Client: The target is an isochorismatase family protein from Lactobacillales, possibly just one domain of it.

Target sequence: ENTIITSPHKIFGPESNDLALQLRKNGIDTVILAGMNANLCVDSHLRELVESGFHVHVAADATGAPGQEAYDAAITNFGFVADRTMSTAEVLEEL

Starting minibinder, 78 residues: NPEKEEFERLIRTEPLVQRIREKAGGRNVEIVEVPLERLALVIIYIPEIADQQYNAAEVLRNQILLARRFLEKVRERQ

Co-folded model of the target and the binder:
Amino acid sequence: ENTIITSPHKIFGPESNDLALQLRKNGIDTVILAGMNANLCVDSHLRELVESGFHVHVAADATGAPGQEAYDAAITNFGFVADRTMSTAEVLEEL
Amino acid sequence: NPEKEEFERLIRTEPLVQRIREKAGGRNVEIVEVPLERLALVIIYIPEIADQQYNAAEVLRNQILLARRFLEKVRERQ
């Protein structure tokens, strides 16, 4: 009921849809990010959100990639870009 | 393949997943849960590739856990 479904995004990041509008309308400054693919769409969302001024924490084990190599590369990049890389358990515990 | 089998079972049996799939209608969307002032959960959902993930069932289970916790927090605020 309270779940927001954004307008469709095209490929990698949220430039073309209403994600930023929904976040700003709701007064959001911090995002827990999850989804697929860790090395592509998640990576692109992370970078664009950070560049837009959001604090972004990635729930790494709630992101997926097509294989271990792609997953490991994504996790490495999260460490350079995200405010934090967290497990789902860590997120749940801190809420 | 037990991982793929578990993933497919979660897709078919979890009401939250069913609801999200219906609302998304096969489109690439983000699912946003706002339980606290200033904090949101954003899940990037791409239905065409959702079953192609390494450890897809584990990943989906974690996404369900996060979404459920955020929805609980929304209800506590009301």

Where does it sit?

Consultant: Along the target's strand from T30 to A34, the loops around M36 and A65, and the neighboring helices. All structures and binding effects here are computed, so they may be mistaken. Each variant is compared with the reference, the best design so far.

Client: Does the K23R variant hold the target as well as the starting design?

Consultant: Yes, just as well, by prediction. In the binder's first strand, arginine keeps lysine's contact with target I5 and adds a salt bridge to E1 and a hydrogen bond to T3's backbone. These bring no evident gain, so the reference stays.

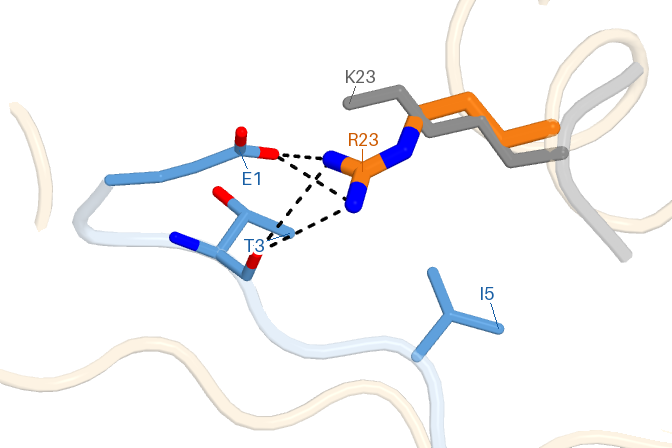
K23R near target E1, T3 and I5, with the old side chain gray, the new one orange and target residues blue. Dashes in these pictures mark polar contacts in a single prediction; the text goes by what most predictions agree on, which may be fewer bonds.

Client: How does P35F/R38N/Q63M alter the interaction?

Consultant: The predicted interaction is enhanced, and this becomes the reference. In the second strand, proline had no steady contact, whereas phenylalanine lies against target N2, Q22, L23, N26 and I28. Binder loop residue 38 swaps its salt bridge with target D29 for a hydrogen bond. In the second helix, M63 gives up glutamine's bond to target A62 and meets M36. Extra nonpolar burial plausibly helps, though no change can be credited alone.

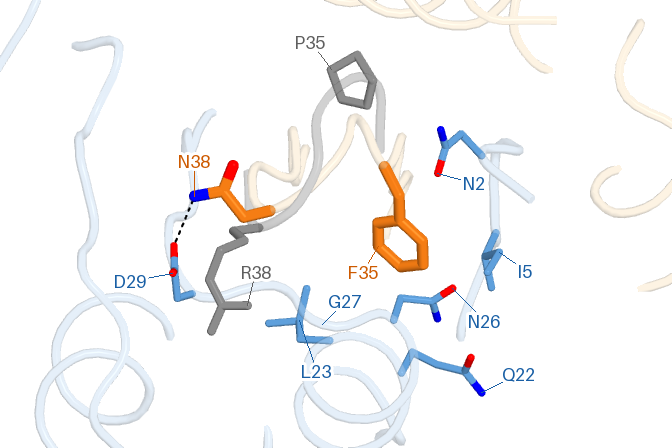
R38N and P35F with target N2, I5, Q22, L23, N26, G27 and D29.

Client: Which way does N38R/E58R/M63Q shift affinity?

Consultant: Downward; predicted affinity drops. The reversions restore the salt bridge to target D29 and the bond to A62, but lose methionine's contact with target M36. In the second helix, E58R removes a like charge near target D61, yet arginine hardly reaches it. These apparent electrostatic gains do not rescue the combination.

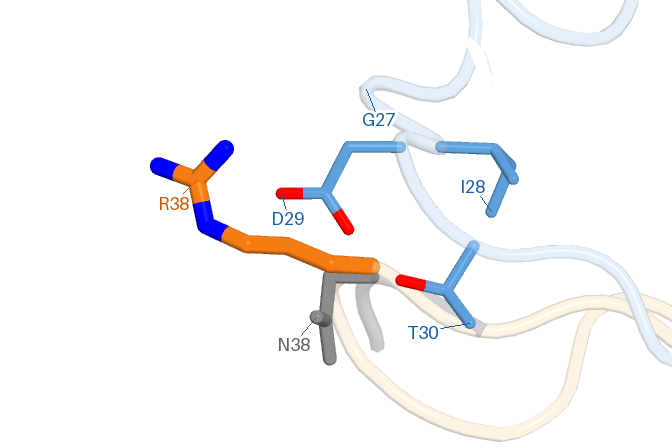
N38R with target G27, I28, D29 and T30.

Client: Is V34L/I46V/F70K worse at binding than the reference?

Consultant: Yes, it is predicted to be far worse. Second-strand L34 gains contacts with target N2, N26 and I28, and loop residue V46 still meets target M36. But the second helix loses F70's grip on target I32 and L95. Lysine suits that greasy patch poorly, making it my main suspect.

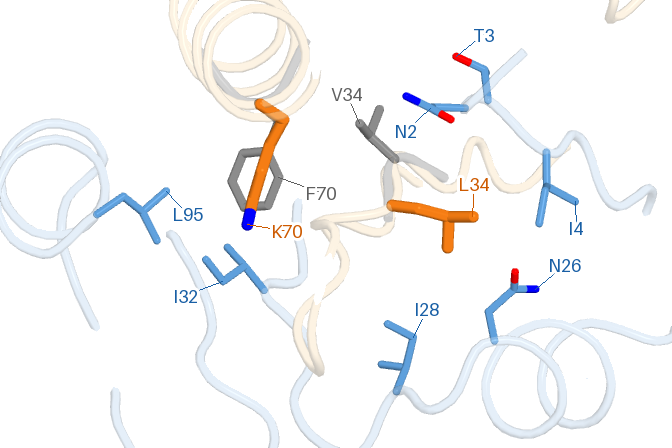
V34L and F70K with target N2, T3, I4, N26, I28, I32 and L95.

Client: Is binding enhanced by L41Y?

Consultant: No, modelled binding is diminished. In the third strand, tyrosine keeps leucine's contact with target I32 and extends to A34, which binder I43 stops touching. The larger ring may crowd its neighbor.

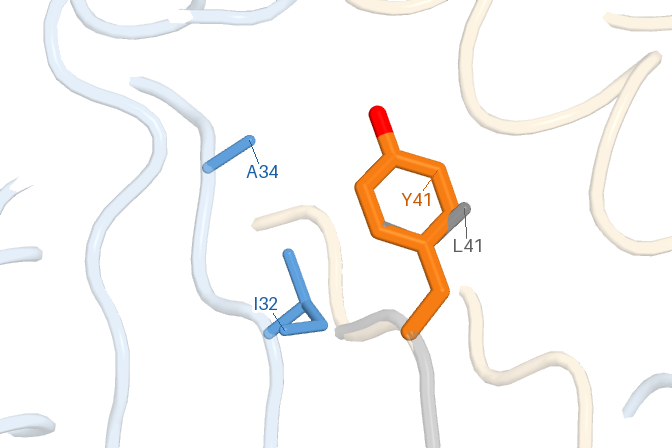
L41Y with target I32 and A34.

Client: Does I11R/L39H/I44L hold on as well as the reference?

Consultant: Yes, about as well in the prediction, and the reference stays. First-helix residue 11 has no steady target contact either way. In the third strand, H39 keeps target T30 but loses I32. L44 preserves isoleucine's backbone bonds and its contacts with target L33, V42 and H45, adding C41. Either aliphatic side chain seems to fit there.

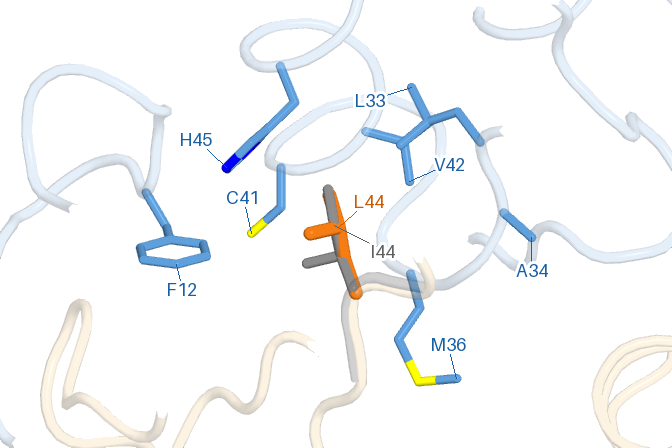
I44L with target F12, L33, A34, M36, C41, V42 and H45.

Client: What does E14D do to the interaction?

Consultant: It enhances the computed interaction and is carried forward. Neither acid, in the loop after the first helix, steadily touches the target. Elsewhere, binder A24 gains target I11 and binder M63 gains target A62, while binder F35 loses target Q22 and L23. The contacts offer no clear explanation.

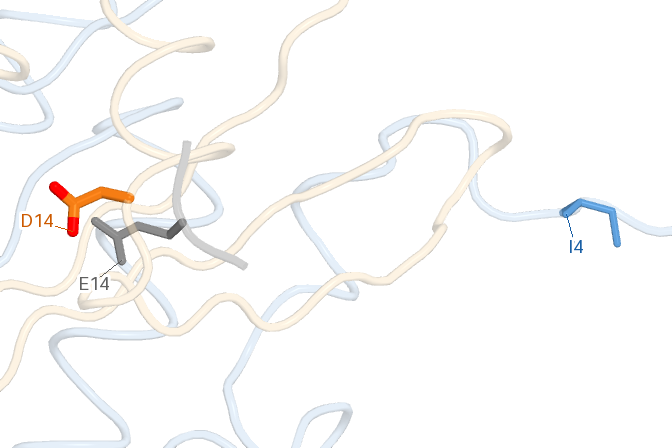
E14D with target I4.

Client: In which direction does Q52S move affinity?

Consultant: Neither; predicted affinity is essentially unchanged, so it is not kept. This binder loop position makes no steady target contact as glutamine or serine.

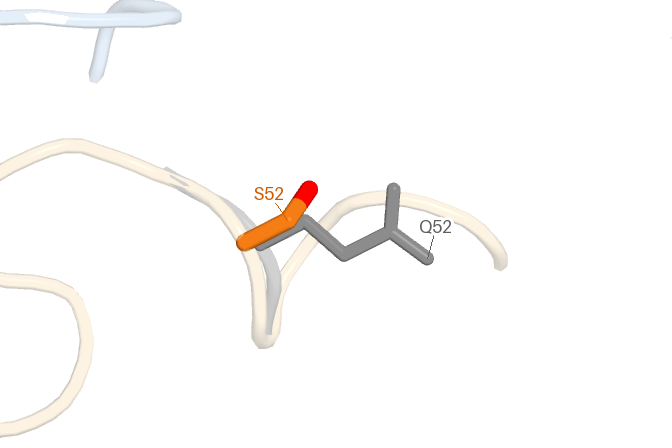
Q52S, with no target residue close enough to draw.

Client: Is K23M/I43W/F70Y a worse binder than the reference?

Consultant: Yes, far worse by prediction, and the pose shifts. M23 picks up target T3 and I5, but third-strand W43 only grazes target A34, where isoleucine sat snugly. Y70 loses target I32 and L95. Tryptophan's bulk or tyrosine's hydroxyl may disrupt these nonpolar contacts; the variant cannot separate them.

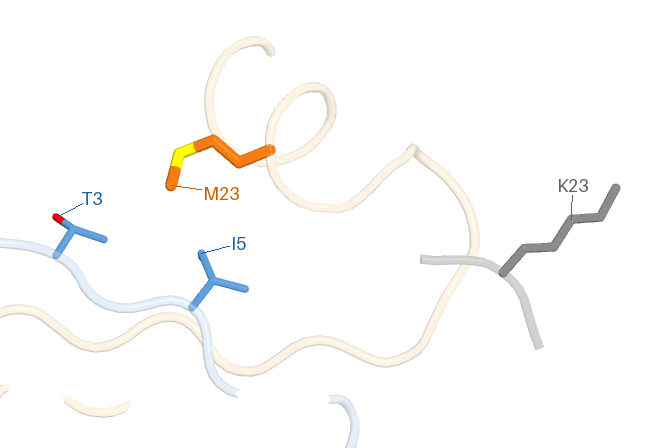
K23M with target T3 and I5, the old binder laid onto the new pose.

Client: Does F35Y/L41V/Y54F enhance binding?

Consultant: No, expected binding is diminished. Y35 keeps target N26 and I28 and adds L23, and the smaller V41 still touches target I32. In the loop before the second helix, F54 retains its backbone bond to target A65 but loses Y71. That loss or a looser fit at 41 could contribute.

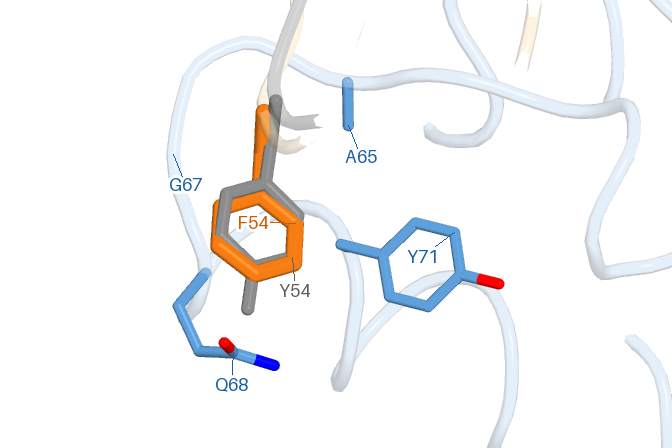
Y54F with target A65, G67, Q68 and Y71.

Client: Does K23R/E58K/L65R still hold the target as well?

Consultant: Yes, the predicted hold is about the same, and the reference stands. R23 merely brushes target H9, and K58 removes the like charge near target D61 while scarcely touching it. In the second helix, R65 rests on target T88 and L92, which leucine only skimmed. These positions seem peripheral enough to accept positive charges.

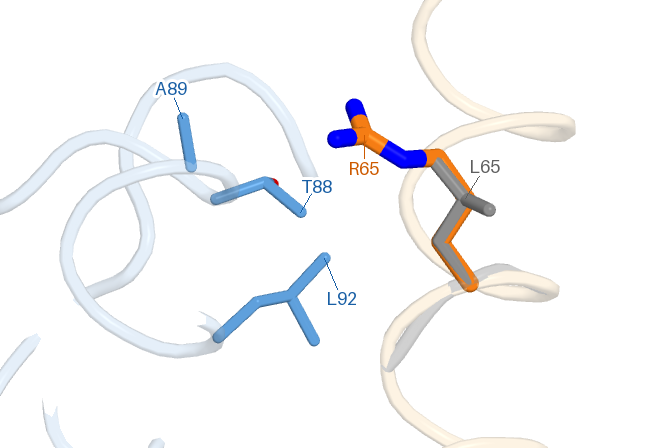
L65R with target T88, A89 and L92.

Client: How does L39F/Q53L/Y54F affect the interaction?

Consultant: The modelled interaction is diminished. F39 loses target I32, and F54 loses target Y71. Loop residue L53 covers target M36, G64 and A65 as glutamine did, but cannot hydrogen-bond to N37 or the A65 backbone. Since the variant containing L39H tolerates losing that I32 contact, I suspect the loop changes more.

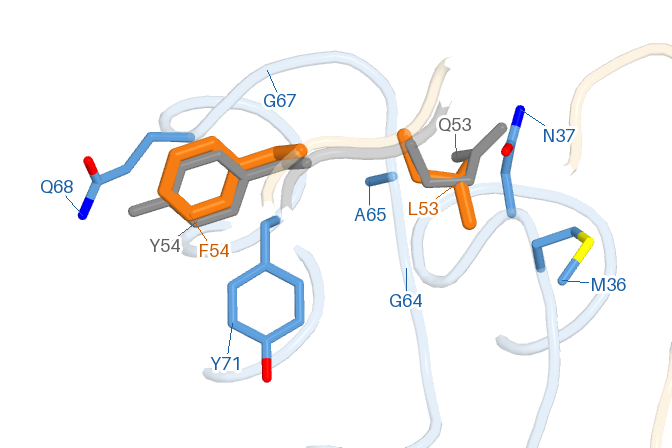
Q53L and Y54F with target M36, N37, G64, A65, G67, Q68 and Y71.

Client: Which way does E37K send affinity?

Consultant: Downward; affinity is predicted to drop. In the turn between the binder's second and third strands, both side chains only skirt target N26, G27 and I28. Reversing the charge might disturb the turn, but the direct contacts do not account for the result.

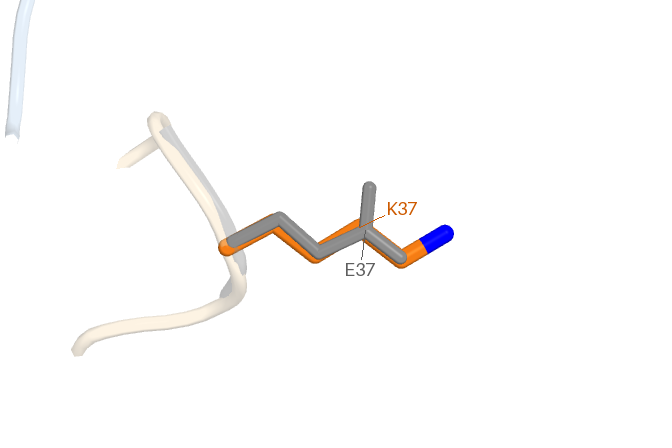
E37K, with no target residue close enough to draw.

Client: Is Q53Y worse at binding than the reference?

Consultant: Yes, much worse in the prediction. Tyrosine still covers target M36, G64 and A65 and hydrogen-bonds to N37, but the side-chain bond to A65's backbone disappears. Leucine lacks it too, suggesting that glutamine's slim amide suits this spot by bridging both target loops.

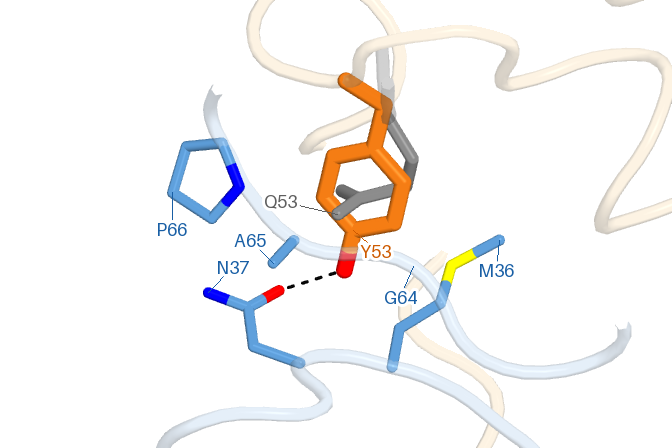
Q53Y with target M36, N37, G64, A65 and P66.

Client: Is binding enhanced by V59I?

Consultant: No, computed binding is essentially unaltered, so valine stays. Both second-helix side chains rest against target A62, T63 and G64. The extra carbon apparently fits without adding anything.

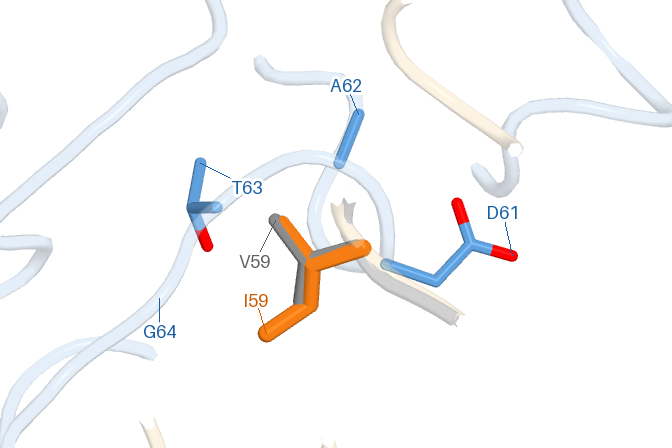
V59I with target D61, A62, T63 and G64.

Client: Does V42P/I43V/Y54F keep as good a hold?

Consultant: No, its predicted hold is far weaker, and the pose moves. V43 and F54 keep their predecessors' contacts. Third-strand P42 still touches target L19, V31 and L33, but proline has no backbone NH, and the bond to target I32 is lost. Broken strand pairing is the likeliest cause, though it is not isolated.

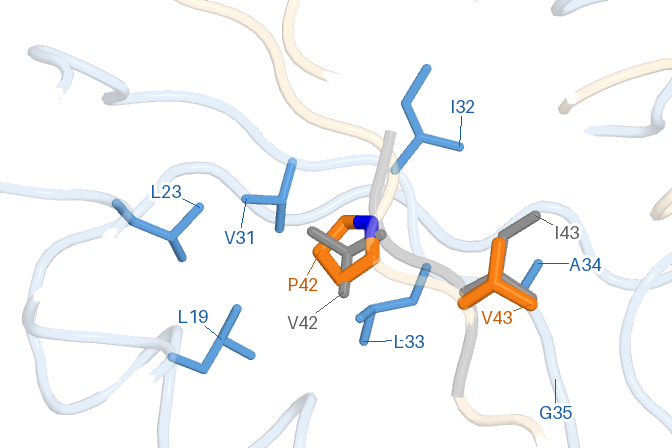
V42P and I43V with target L19, L23, V31, I32, L33, A34 and G35.

Client: How does E33D change the interaction?

Consultant: The predicted interaction is greatly diminished. Second-strand glutamate lies against target L19, whereas aspartate makes only glancing contacts. Binder I20 also loses target D18 and L19. The charge is unchanged, so length probably matters, or aspartate's poorer suitability for strands.

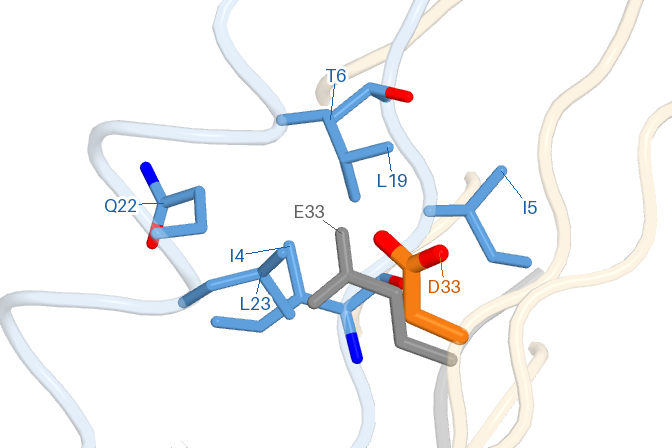
E33D with target I4, I5, T6, L19, Q22 and L23.

Client: In which direction does E22F/I49E/L65K shift affinity?

Consultant: Neither; expected affinity is about level, and the reference stays. First-strand F22 settles against target P8, F12 and N17, loop residue E49 hydrogen-bonds to target N37, and K65 meets target L92. The old side chains made only faint contacts, yet these firmer ones bring no net benefit.

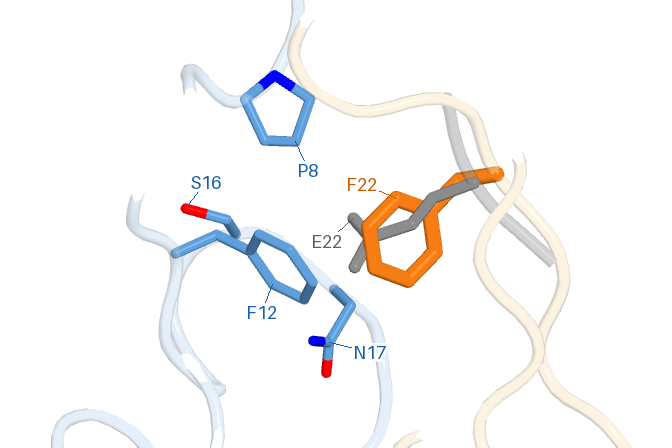
E22F with target P8, F12, S16 and N17.

Client: Which design is best overall?

Consultant: The one carrying E14D/P35F/R38N/Q63M. It is predicted to bind far better than the starting design, with a confidently modelled interface.

Final sequence: NPEKEEFERLIRTDPLVQRIREKAGGRNVEIVEVFLENLALVIIYIPEIADQQYNAAEVLRNMILLARRFLEKVRERQ

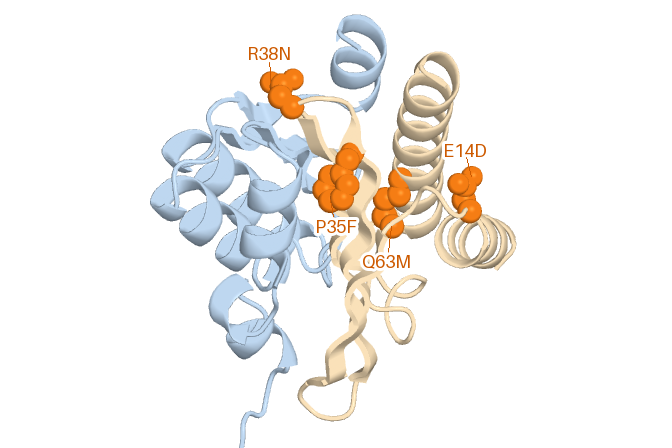
The final complex, target pale blue and binder pale orange, with side chains that differ from the start as orange spheres.

Client: What does this target want from a binder?

Consultant: The predictions favor unbroken backbone pairing from binder residues 38 to 44 along target D29 to M36, with moderate aliphatic side chains: leucine at 41, valine at 42, isoleucine at 43, and isoleucine or leucine at 44. Around that strand, they favor binder F70 against target I32 and L95, Q53 bonding to target N37 and A65, and E33 reaching target L19. Binder F35 beside target I28, N38 at target D29, and M63 at target M36 are supported as a group. Binder D14 and E37 are preferred for unclear reasons, and Y54 is worth keeping, though never tested alone.

They argue against tyrosine at binder 41 or 53 and aspartate at 33, and, from combined changes, against proline at 42, tryptophan at 43, and lysine or tyrosine at 70. Extra contacts at the rim offer little predicted benefit.